The surface covered by this binder is mainly one helical stretch of the NAD(P)H-dependent FMN reductase from Alkalibacterium, together with neighbouring loops. Aromatic and methionine side chains run along the stretch, with charged and polar groups around them. The binder is a helical miniprotein of 70 residues.

Target sequence: MITIGIVSFGFENKRECKKLAQRIKTVTRQLQSYTHPVIFNRIEAADFNLNKNDEKEDWIKAISKHDGFVFLIPKHSEGIIDDLSYALGMCSSELANKPLLVIYYGVEDKYGQQVDIIEMARSFEMPVLYNSVILPYLDHKRATAFELFQQTEDKTASEIEKLLYWTMGMKYTRTMLRQEDNGAS

Starting binder sequence: MTGKDFIKILEELAKTNPNAKEFLELAKKHPEWFDSVFENEEAKLQIFKLLSKIKPKYEKIYEKLKKELQ

Folding the sequences together gives this model.
């Protein structure tokens, strides 16, 4: 069994991130080619006050329980890179050798700086899927946002399926290493 | 490197590592899944980085893959 953390950084968009994570879970239930048990858990970074030691420890523990990750990240945001660096930097050992799919969200609103976290994820030794997914806001007042999400469902399912294969391969490789360490003096 | 090549590595490790034996059975059941993993150079590099900690002979493969990525 493998466990995937859907980690969202909804400092300004908690409700949107919750809806997107639920949609991602729904898309994954339609994967008929994957036969191994998988659990998807939602983790919202904005639910943790990382300046408090007990909540910081809870955040690190929540991250550490997962074998692979989906990060939900605003496509354009001011200051999000600093927030990501702070929250993820304290989990670097818990993230290492665990694969990552980045899902950007937001409409083609060019408000704020374009976000790119690939180099940051690589610095944490996370293998990253190259084909990023972009999702619109589900709370957008225009019907086109819902239609855009439906058009991306096949790509989203395909990239999540690749993430599952990577997660399984990396999980069992780490498990073999743990066995050798237990046998070493 | 392909899923079939990785199965050969798992067969060798399974002689002394019970977790490798379990992984071997999974890999034999789904070799096309691991072919998908080994198509990605970052995933392959990270797998061999970990394997090099298990057996020194994989360190040369890891270093070769690391140079090819640069």

Initially, binder helices 1 and 2 gather around target M176 and Y172, helix 3 lies against Y165 and W166, and helix 4 runs from P127 past M170 to L177. Each step is compared with the parent, the best design up to that point. All structures and effects come from a prediction model's assessment of the interface, and none has been checked by experiment.

The first step, I54W, gives a poorer predicted binder. In the parent, I54 of helix 4 rests against target M176, L177 and E180. The mutant cannot be placed on the target with confidence, so its contacts are unknown, but an indole ring may be too bulky for the space that isoleucine fills.

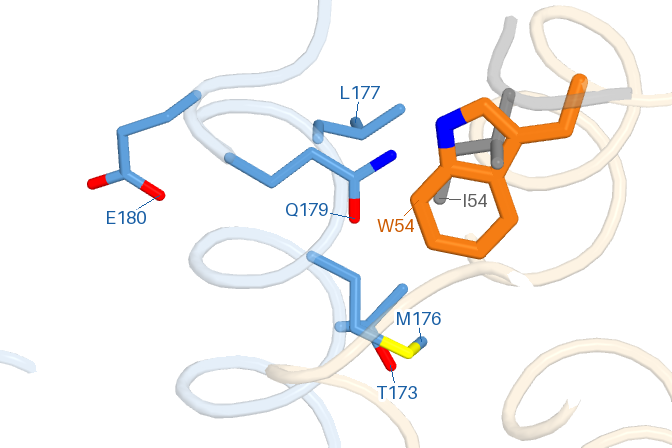
I54W beside target M176, L177 and E180, with the old side chain in gray, the new one in orange and target residues in blue. Throughout, dashed lines are the polar contacts of just the one model drawn; the discussion ignores those that don't recur across predictions.

With K53R, predicted binding is essentially unchanged. Lysine and arginine at this helix 4 position both lie against target L177, presumably through their aliphatic stems, and the guanidinium group finds no new partner. The parent is retained.

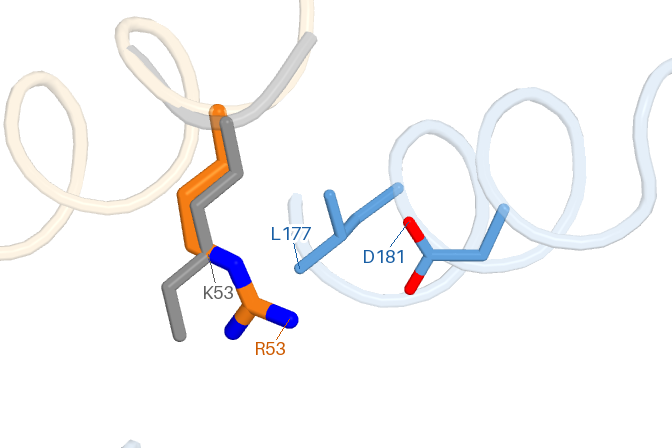
K53R with target L177 and D181.

The pair H30L/Q46S is predicted to be neutral and is not kept. Loop residue H30 has no consistent contact with the target, and leucine there only grazes M168. On helix 4, serine preserves the contacts of Q46 with target P127 and M170, while binder K49 gains a hydrogen bond to target N97. The full length of glutamine seems dispensable, at least in this combination.

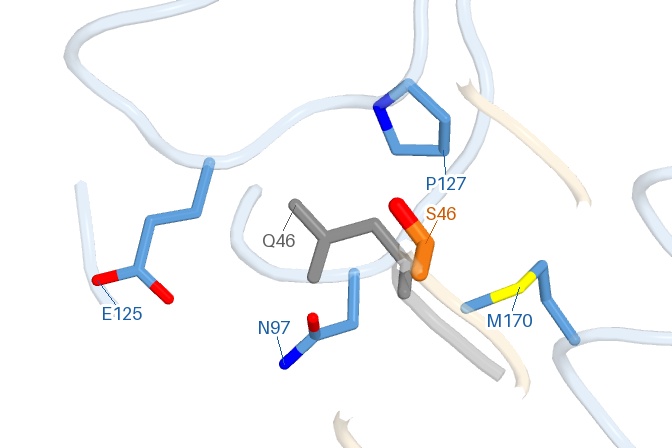
Q46S with target N97, E125, P127 and M170.

F6R is predicted to be strongly deleterious. F6, on helix 1, makes only a glancing contact with target T173, yet the mutant has no reliably modelled binding position. So small a contact hardly explains the loss. The phenylalanine may instead support the binder's own hydrophobic core, where a charge would be poorly tolerated.

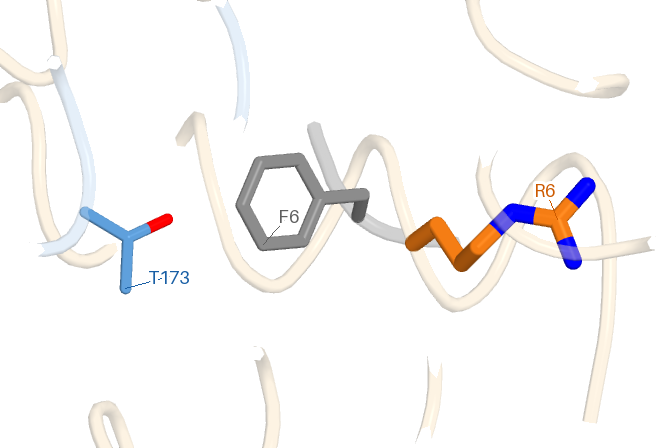
F6R with target T173.

L69R improves predicted binding and becomes the parent. L69, on helix 5, has no regular contact with the target, and the arginine that replaces it comes near target R122. Like charges should repel, so the contacts do not account for the gain.

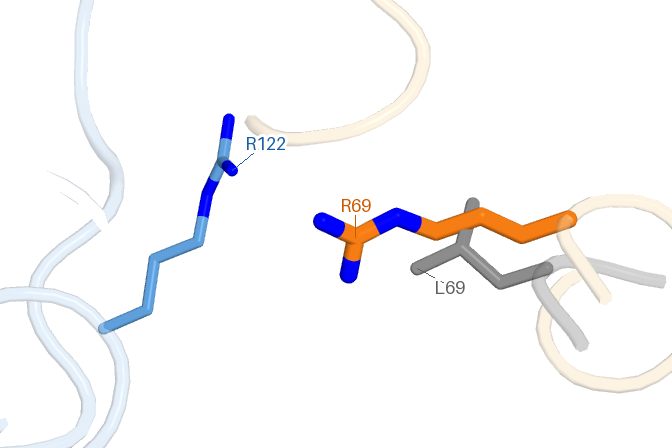
L69R with target R122.

The double mutation A43E/I47H yields a much poorer predicted binder. These helix 4 residues normally meet target W166 and M170, respectively, and the model no longer settles on a dependable complex. Placing a carboxylate and a polar ring against this hydrophobic patch probably carries a desolvation cost, although the two effects cannot be separated.

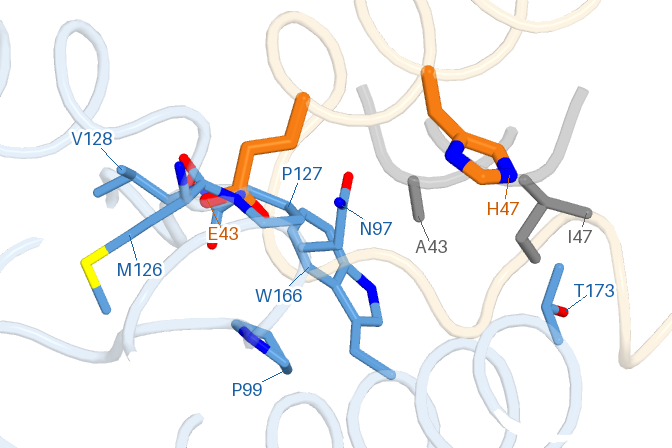
A43E/I47H laid onto the parent's pose, with target P127, W166 and T173 among the residues drawn.

For E22M/I54G, predicted binding is greatly reduced, and the binder's placement is again uncertain. In the parent, E22 on helix 2 lies against target Y172 and hydrogen bonds to it, a bond that methionine is ill suited to replace. Glycine removes the side chain that meets target M176, L177 and E180, and it also tends to destabilize helices. Either mutation could be responsible.

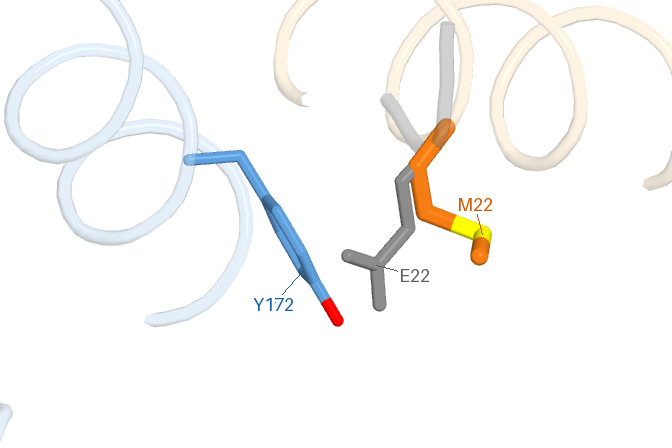
E22M laid onto the parent's pose, with target Y172.

S36V is superior by the score and is carried forward with L69R. Both serine and valine at this helix 3 position touch target Y165, but valine offers the aromatic ring a more hydrophobic surface, which plausibly explains the gain. Nearby, binder W33 acquires a hydrogen bond to the backbone of target S33.

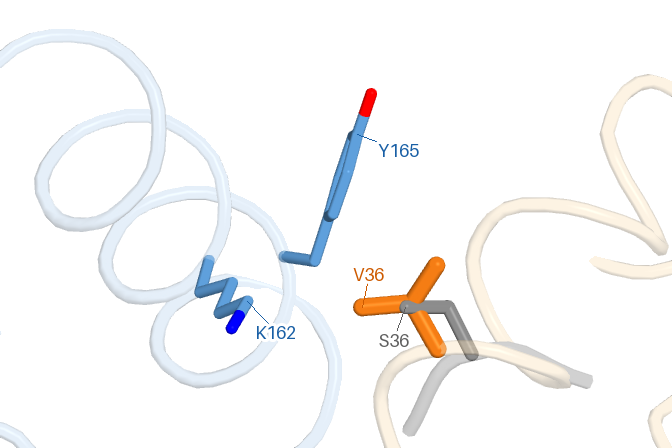
S36V with target K162 and Y165.

E22D/I47V is far inferior by the score. Each mutation keeps the chemistry of its side chain while removing one carbon. Aspartate loses both the hydrogen bond and the packing with target Y172, and valine only just reaches M170. The bond from W33 to target S33 also disappears, while binder N40 and E42 gain contacts with target Y130 and R122. Reach appears to matter at one or both mutated positions.

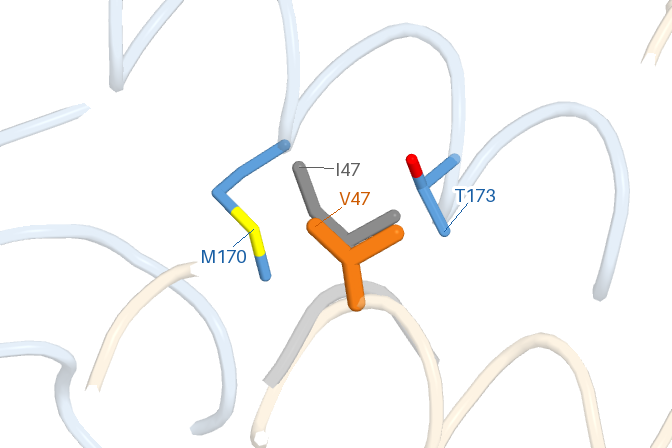
I47V with target M170 and T173.

N19L reduces predicted binding. N19, early in helix 2, hydrogen bonds to the backbone of target T175 while touching T175 and M176. Leucine keeps that packing and extends it to Q179, but cannot form the bond. Binder L13 also loses target M176, and N17 and P18 lose Q179, although V36 picks up K162. The amide may therefore help to position this whole corner of the binder.

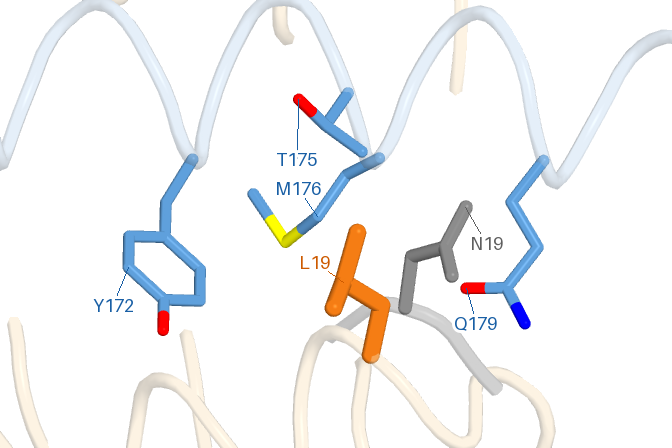
N19L with target Y172, T175, M176 and Q179.

The next step, L51F, is predicted to be deleterious. L51 on helix 4 only brushes target T173 and M176, whereas phenylalanine sits firmly against both. The bond from W33 to target S33 is lost, however, suggesting that the larger ring shifts the binder slightly. More local contact need not make a better interface.

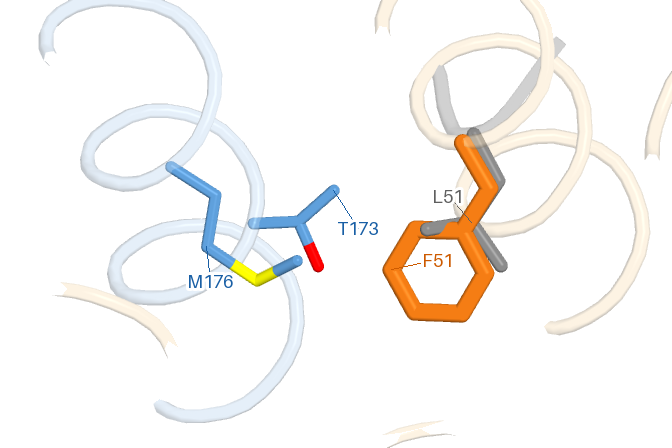
L51F with target T173 and M176.

V36S/L50Q is a much poorer predicted binder. Restoring serine leaves only marginal contact with target Y165 and W166. On helix 4, L50 touches target N97, T173 and R174, and glutamine keeps just the first two. Binder W33 loses its bond to target S33, and Q46 loses M170. Undoing the earlier gain at position 36 probably explains part of the decline, but the share due to glutamine is not isolated.

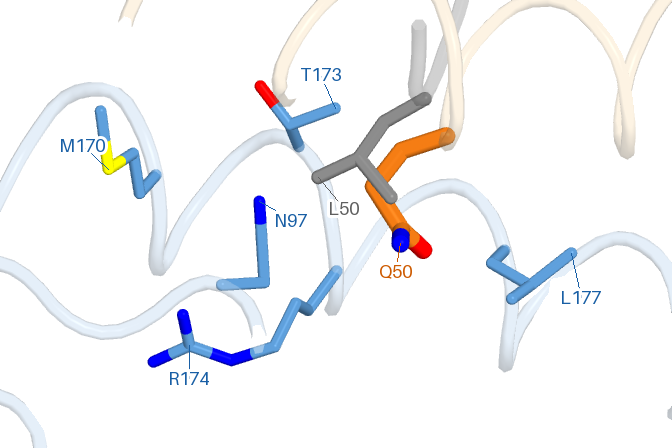
L50Q with target N97, M170, T173, R174 and L177.

L45I/Q46R leaves predicted binding about the same. Neither residue at position 45 of helix 4 engages the target consistently. Arginine at 46 keeps the contacts with target P127 and M170, and trades the parent's hydrogen bond to N97 for packing and a salt bridge with E125. The exchange may be roughly even, and the parent stays as it is.

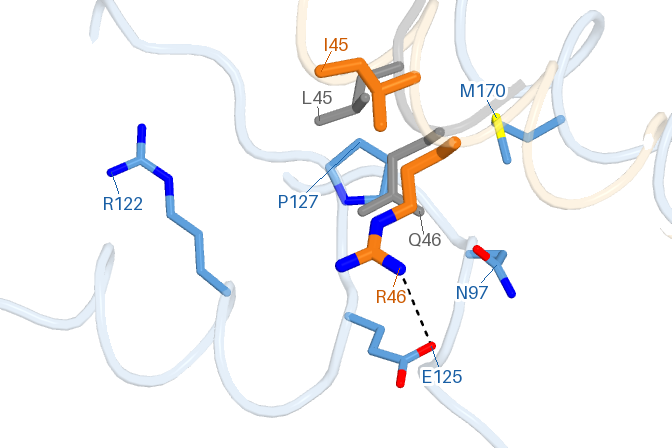
L45I/Q46R with target N97, R122, E125, P127 and M170.

I54F is predicted to be strongly deleterious. Phenylalanine still meets target L177 and E180 but gives up the contact that isoleucine makes with M176. Elsewhere, W33 loses its bond to target S33 and E42 gains contact with R122. Together with the tryptophan result, this suggests that the site suits a branched aliphatic side chain better than an aromatic ring.

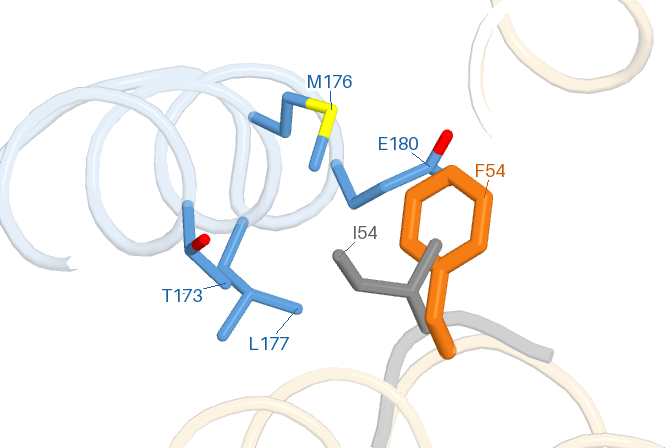
I54F with target T173, M176, L177 and E180.

A43V/L50N is a much better predicted binder, and both mutations enter the parent. Where alanine touches only target W166, valine also reaches P127 and M170, apparently filling the hydrophobic patch more completely. Asparagine at 50 keeps target T173 and exchanges N97 and R174 for L177. Further away, binder L26, W33 and F34 gain target H36, T35 and M168, respectively. The improvement comes even though V37 loses target W166, and E42 loses its salt bridge with R122 and its hydrogen bond to the V128 backbone. Valine offers the simpler explanation, but neither mutation is tested alone, so the credit belongs to the pair.

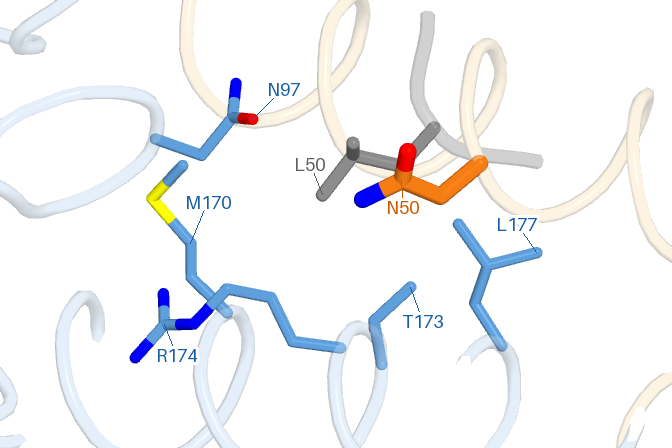
L50N with target N97, M170, T173, R174 and L177.

F23L is predicted to be neutral and is not adopted. F23 on helix 2 spans target G169, Y172 and M176, while leucine retains only Y172. Contact with target T173 also passes from binder N50 to I47. The contacts do not show why the smaller side chain costs so little.

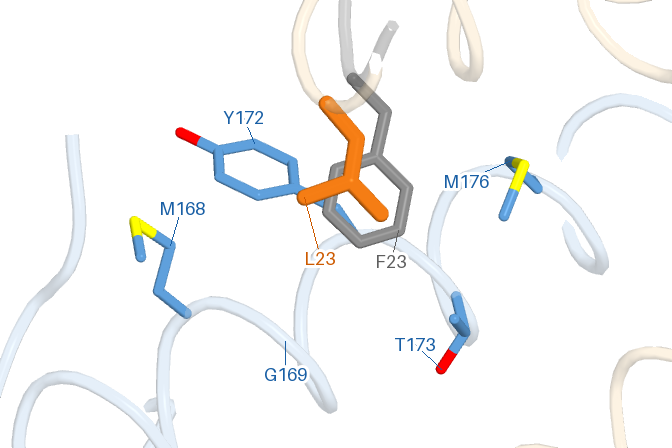
F23L with target M168, G169, Y172, T173 and M176.

The best design overall thus carries S36V/A43V/L50N/L69R. It is a far better predicted binder than the starting design, and its interface is modelled with confidence.

Final binder sequence: MTGKDFIKILEELAKTNPNAKEFLELAKKHPEWFDVVFENEEVKLQIFKNLSKIKPKYEKIYEKLKKERQ

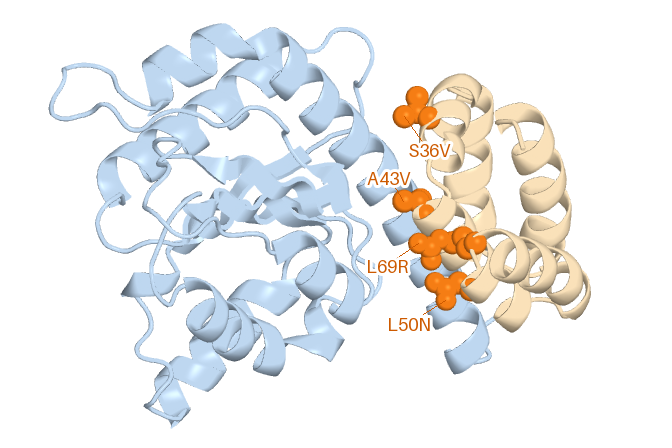
The final complex, with the target in pale blue, the binder in pale orange and the side chains that differ from the start as orange spheres.

For this target, the predictions favor closely fitted hydrophobic side chains along the helix from Y165 to L177. Target M176 is surrounded by binder L10, L13, A20, F23 and I54, with isoleucine preferred at 54 and leucine tolerated at 23. Target Y165 is covered by W33, V37 and V36, the last preferred over serine. The patch formed by P127, W166 and M170 is best served by V43 and I47, although V43 is supported only in combination with N50, which lies against target T173 and L177.

Polar side chains are favored where they reach a specific partner: binder N19 at the backbone of target T175 and, on evidence from paired mutations only, E22 at Y172. Binder positions 46 and 53 accept the polar alternatives tried, and R69 is preferred for reasons the contacts leave open. The predictions argue against aromatic rings at 51 and 54, arginine in place of F6 and leucine in place of N19. They also disfavor charged or polar groups at 43 and 47 together, and shortening position 22 along with 47, or replacing it while reducing 54 to glycine.